A phenylalanine on an exposed β-strand marks this site on the energy transducer TonB from Xanthocytophaga flavus. The binder is a nanobody, numbered sequentially rather than by an antibody scheme. All structures and outcomes here are computed, not measured, and may be mistaken.

Target: MPEFPGGVQAMHSFFKKNLQWPSNKTDIGGVVFVNFLIKPDGSIVEPGIAKGLTPDFDAEAIRVIKLMPNWIYPENPDETQLQGMRCSLPIRFSQK

Starting nanobody: QVQLQESGGGLVQPGGSLRLSCAASGDVSSIVLMGWYRQSPGKQRELVATITDDGSTHHVYSVKGRFTISRENAKNAWYLQMNSLKPEDTGVYYCHALSESALFSWGQGTQVTVSS

That phenylalanine is target F33, flanked by A50 and K51 on one side and the strand from R86 to P90 on the other. Each trial makes substitutions in the best nanobody so far, the incumbent.

Q: Binder V32 in CDR1 rests on target F33, and S99 in CDR3 grazes target P90. What does V32I/S99M do?

A: The pair is expected to help and becomes the incumbent. I32 reaches both F33 and P90, M99 makes no lasting contact, and binder H96 loses its hydrogen bond to target S88. Isoleucine's extra carbon may improve the packing, though neither substitution is tested alone.

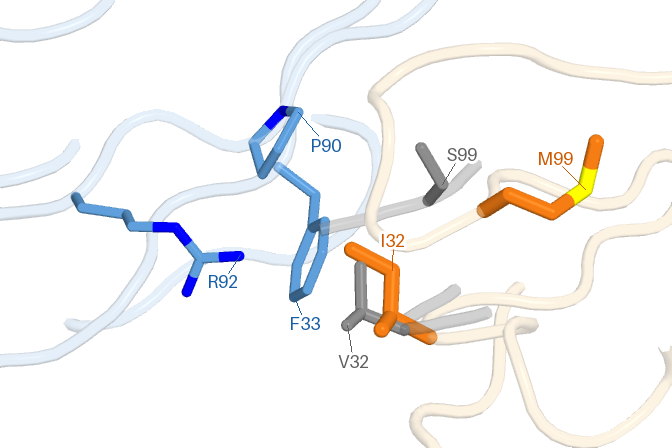
V32I/S99M near target F33, P90 and R92, with old side chains gray, new ones orange and the target blue. Here and below, any dashes link polar atoms that lie close in one sampled model; some don't hold up in repeat predictions, and the text doesn't count them.

Q: L98 in CDR3 lies against target F33, S88, L89 and P90. How does L98T fare?

A: It ranks lower. T98 keeps L89 and P90 but loses F33 and S88, while binder H96 settles against target C87 and S88. Threonine is probably too short and polar to replace leucine.

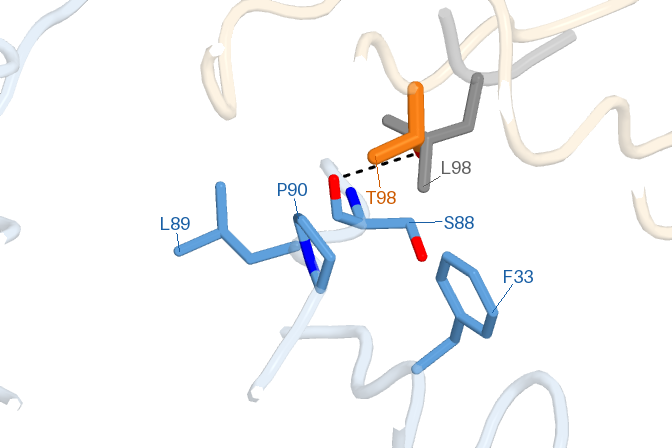
L98T beside target F33, S88, L89 and P90.

Q: L33 in CDR1 contacts target F33 and K51, while A102 in CDR3 skims target S88, L89 and P90. What about L33V/A102S?

A: Predicted binding is much weaker, and no reliable pose emerges. Either shortening the leucine or adding a hydroxyl near nonpolar residues could be responsible.

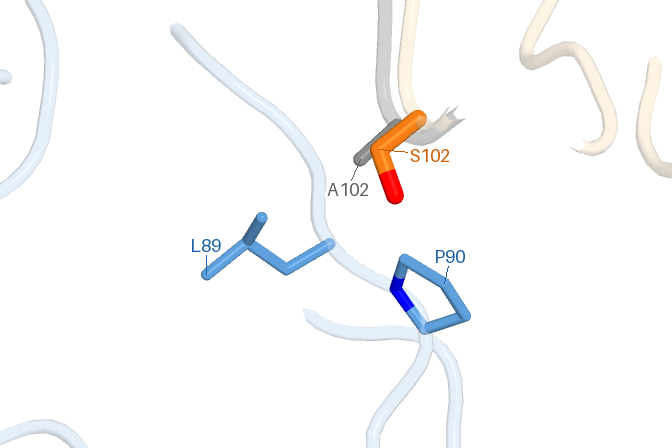
A102S, overlaid on the incumbent's pose, with target L89 and P90.

Q: Binder I32 sits on target F33 and P90, and S56 in CDR2 brushes target K51. Where does I32L/S56P rank?

A: Below the incumbent. Both positions keep their partners, so the contacts do not explain it. Leucine's different branching or proline's backbone constraint might matter.

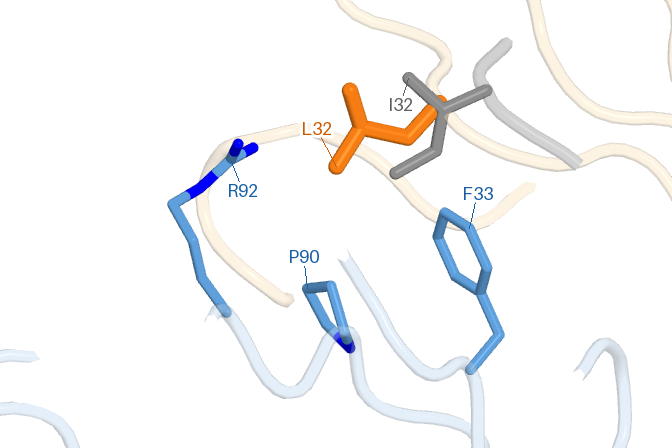
I32L with target F33, P90 and R92.

Q: F104 in CDR3 leans on target M1, M85 and C87. What happens with I32V/F104M, which also shortens the residue covering target F33 and P90?

A: The ranking is essentially unchanged, and the incumbent stays. V32 gives up P90, while M104 trades M85 for S88. The effects may both be small, or they may cancel.

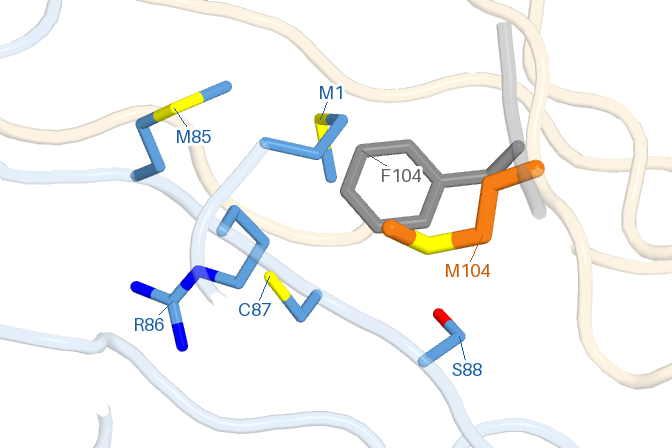
F104M among target M1, M85, R86, C87 and S88.

Q: Binder I32 touches target F33 and P90, and T57 in CDR2 only grazes target K51. How does I32F/T57W score?

A: Far below the incumbent, with no dependable placement on the target. Either ring could be too bulky for its surroundings.

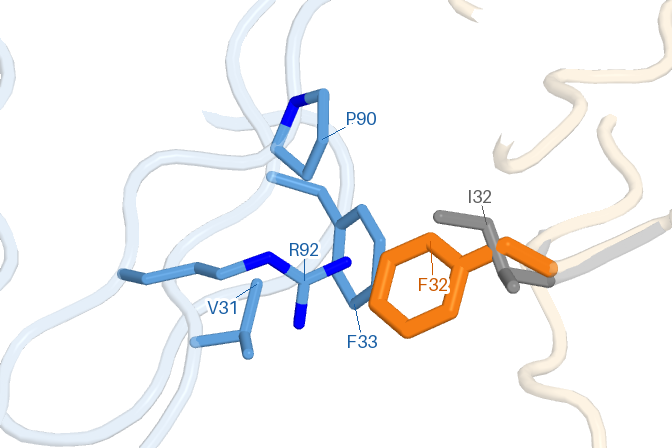
I32F, overlaid on the incumbent's pose, near target V31, F33, P90 and R92.

Q: T50 in CDR2 rests on target A50 and hydrogen-bonds to its backbone. What is the effect of T50Y?

A: It is expected to hurt badly, and the pose becomes uncertain. Threonine holds its hydroxyl close to the main chain; tyrosine probably overshoots that partner and crowds the strand.

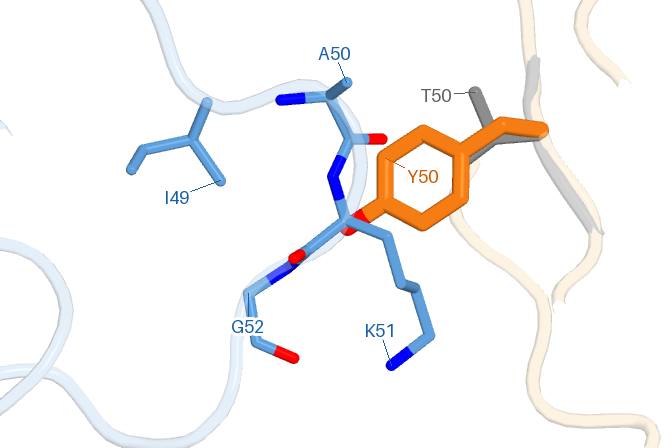
T50Y, overlaid on the incumbent's pose, beside target I49, A50, K51 and G52.

Q: What does T50N/F104W do, replacing the threonine bonded to target A50 and the phenylalanine against target M1, M85 and C87?

A: This variant ranks far lower and has no convincing pose. Asparagine may miss threonine's bonding geometry, or tryptophan may be too large; the trial cannot say which.

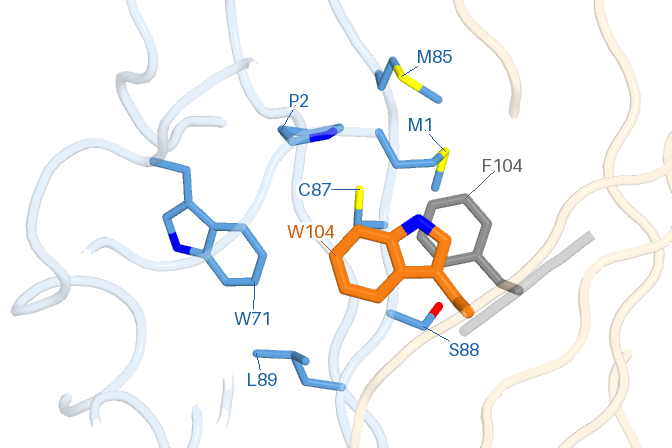
F104W with target M1, P2, W71, M85, C87, S88 and L89.

Q: H96 in CDR3 now only brushes target S88, while binder I32 covers target F33 and P90. How does I32L/H96S compare?

A: It scores far below the incumbent, without a trustworthy pose. I32L kept its contacts alongside S56P, so suspicion falls on H96S. The histidine may support the loop, which its slight target contact would not reveal.

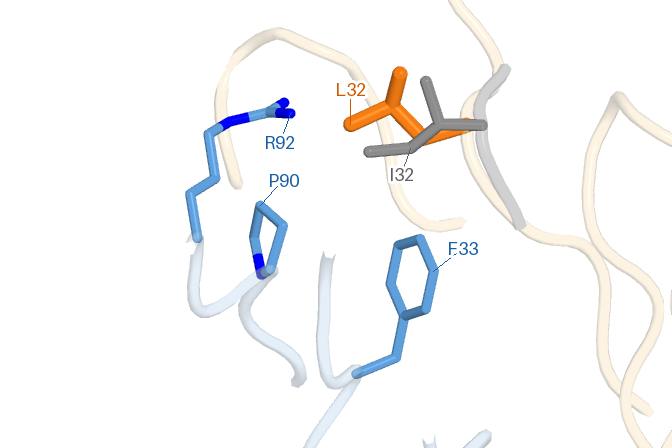
I32L, overlaid on the incumbent's pose, with target F33, P90 and R92.

Q: Binder L98 spans target F33, S88, L89 and P90. What follows from swapping in its isomer, L98I?

A: Much weaker predicted binding, and no settled pose. Hydrophobicity alone is evidently insufficient. Isoleucine and threonine both branch next to the backbone, so leucine's more distant fork may be what fits here.

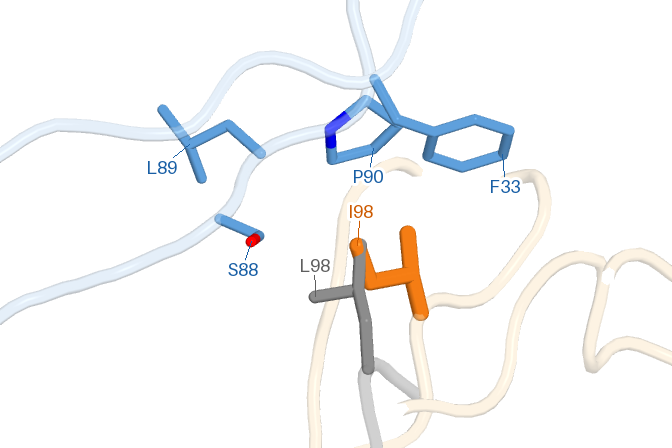
L98I beside target F33, S88, L89 and P90.

Q: Binder F104 lies against target M1, M85 and C87. Where does F104Q land?

A: It ranks higher and is carried forward. Q104 loses M85, keeps M1 and C87, and hydrogen-bonds to the backbone of target R86 and S88. Binder Y37 also gains a hydrogen bond to S88. An amide can pair with exposed backbone groups as phenylalanine cannot, which likely explains the gain.

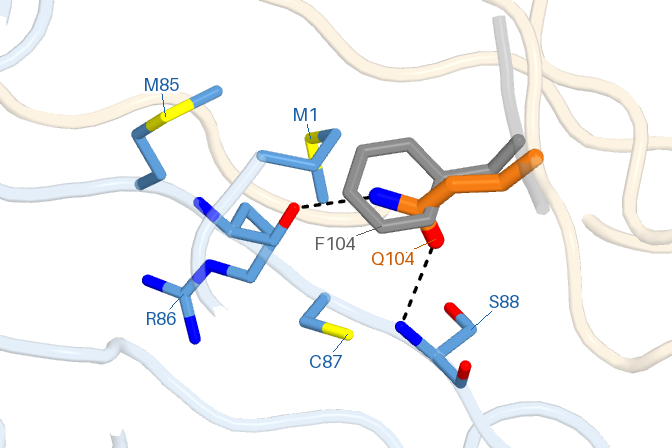
F104Q among target M1, M85, R86, C87 and S88.

Q: H58 in CDR2 rests on target K51, and binder Q104 touches target M1 and C87 while bonding to R86 and S88. What about H58N/Q104N?

A: Predicted binding is stronger, making this the incumbent. N58 keeps K51 and adds a hydrogen bond to the backbone of target A50. N104 drops the R86 bond, keeps the S88 bond and nestles against M1, C87 and S88. Short amides seem to suit both strands, but the credit cannot be divided.

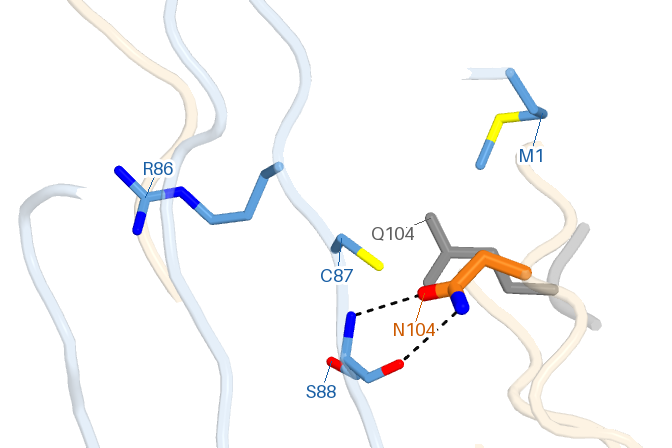
Q104N with target M1, R86, C87 and S88.

Q: Binder L33 sits against target F33. What does L33V do by itself?

A: It ranks far lower, with no reliable pose. Valine may be too short to reach the ring. This substitution could account for the L33V/A102S result, leaving the effect of A102S unknown.

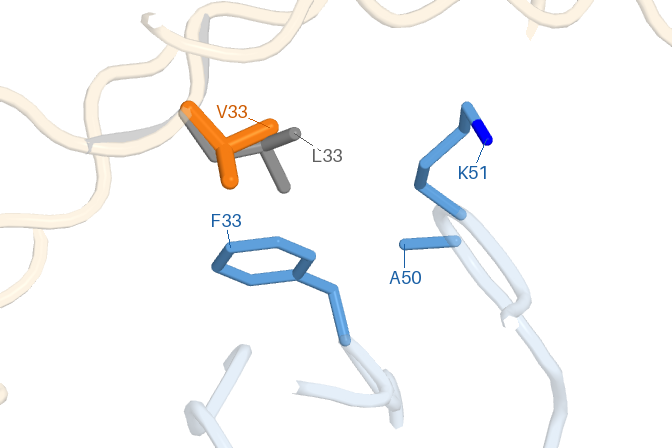
L33V, overlaid on the incumbent's pose, near target F33, A50 and K51.

Q: Binder A102 skims target M11, S88, L89 and P90, while N104 touches target M1 and C87 and bonds to S88. How does A102G/N104Q fare?

A: The pair is expected to hurt considerably. G102 has no persistent contact; Q104 bonds to the R86 and S88 backbone but packs only against M1. Glutamine served well earlier, so glycine loosening CDR3 is a plausible cause, though not an isolated one.

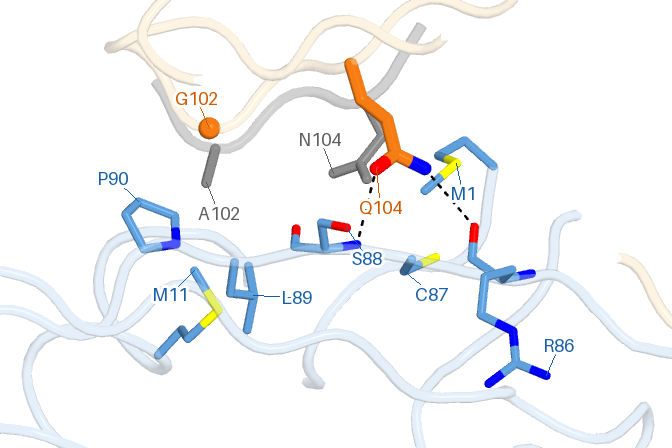
A102G/N104Q with target M1, M11, R86, C87, S88, L89 and P90.

Q: Binder N58 bonds to the backbone of target A50 and leans on K51. What is the outcome of N58G?

A: The variant scores far below the incumbent. G58 loses the hydrogen bond and hardly reaches K51. Both histidine and asparagine packed there, so lost packing probably matters too, as may glycine's flexibility.

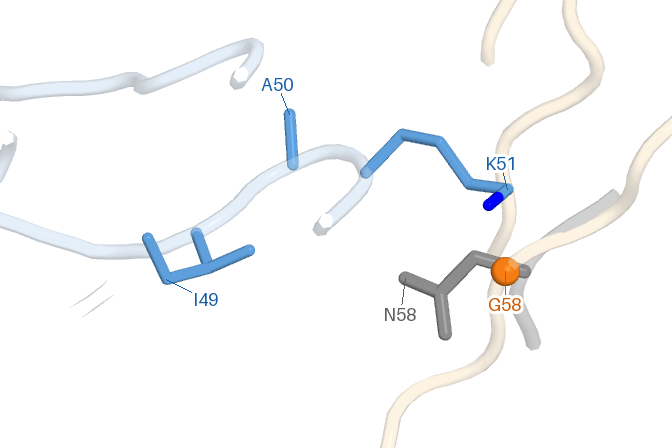
N58G beside target I49, A50 and K51.

Q: T52 in CDR2 contacts target F33 and K51, while binder T57 grazes K51. How does T52N/T57I rank?

A: Much lower. N52 retains only a faint touch on F33 and K51, and I57 remains marginal. Losing threonine's compact packing at 52 is the likelier cause, though I57 may contribute.

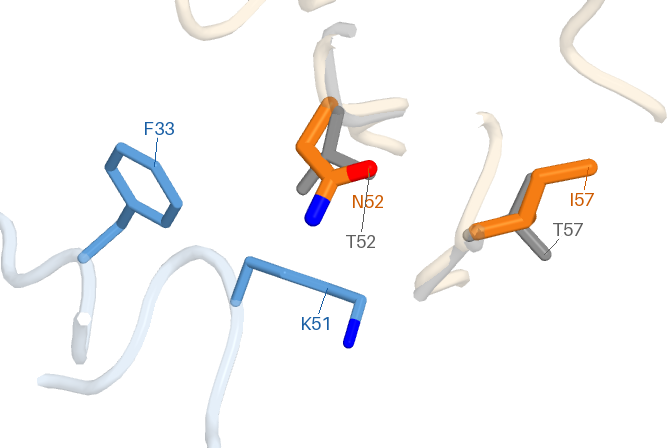
T52N/T57I with target F33 and K51.

Q: Binder I32 lies across target F33 and P90. What does I32N do?

A: Predicted binding is far weaker, and the pose is no longer dependable. An amide probably sheds water here without finding a hydrogen-bond partner on either ring.

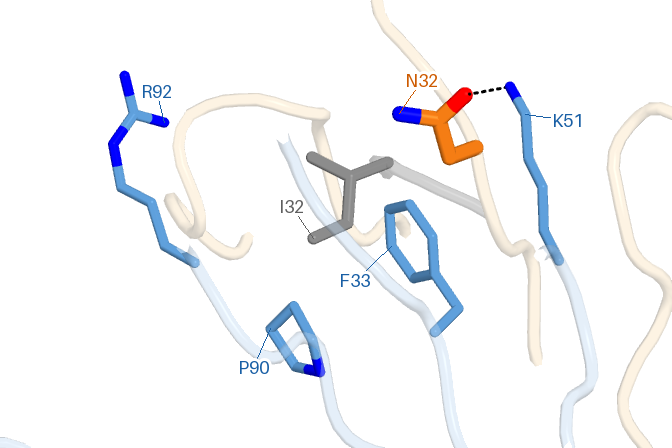
I32N near target F33, K51, P90 and R92.

The best design overall carries V32I/H58N/S99M/F104N. It ranks far above the start, and its interface is predicted with confidence.

Final nanobody: QVQLQESGGGLVQPGGSLRLSCAASGDVSSIILMGWYRQSPGKQRELVATITDDGSTNHVYSVKGRFTISRENAKNAWYLQMNSLKPEDTGVYYCHALMESALNSWGQGTQVTVSS

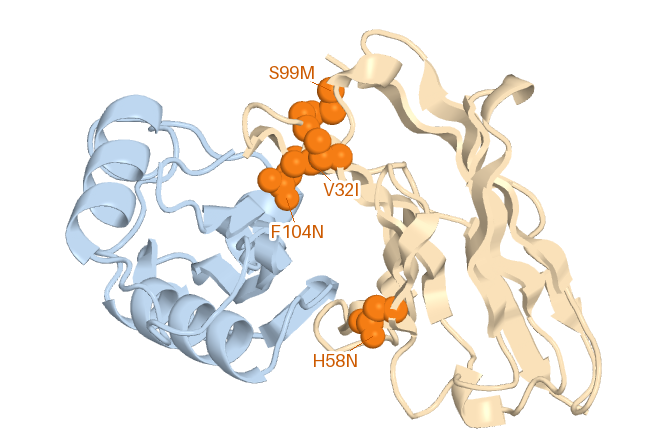
The final complex, with the target pale blue, the binder pale orange and side chains that differ from the start as orange spheres.

The predictions favor closely fitted aliphatic side chains over target F33 and P90: isoleucine at binder 32 and leucines at 33 and 98, with T52 alongside. On the flanks they favor compact polar groups that bond to exposed backbone, with binder T50 and N58 meeting target A50, and N104 meeting target S88. The framework contributes too, although it is never varied: binder Y37 bonds to target N35 and S88, and binder R45 makes a backbone hydrogen bond with target R86.

The predictions argue against polar residues at binder 32 or 98, β-branched replacements for L33 or L98, a bulky ring at 50 and glycine at 58. Evidence from paired substitutions also suggests, less firmly, keeping binder T52, H96 and A102.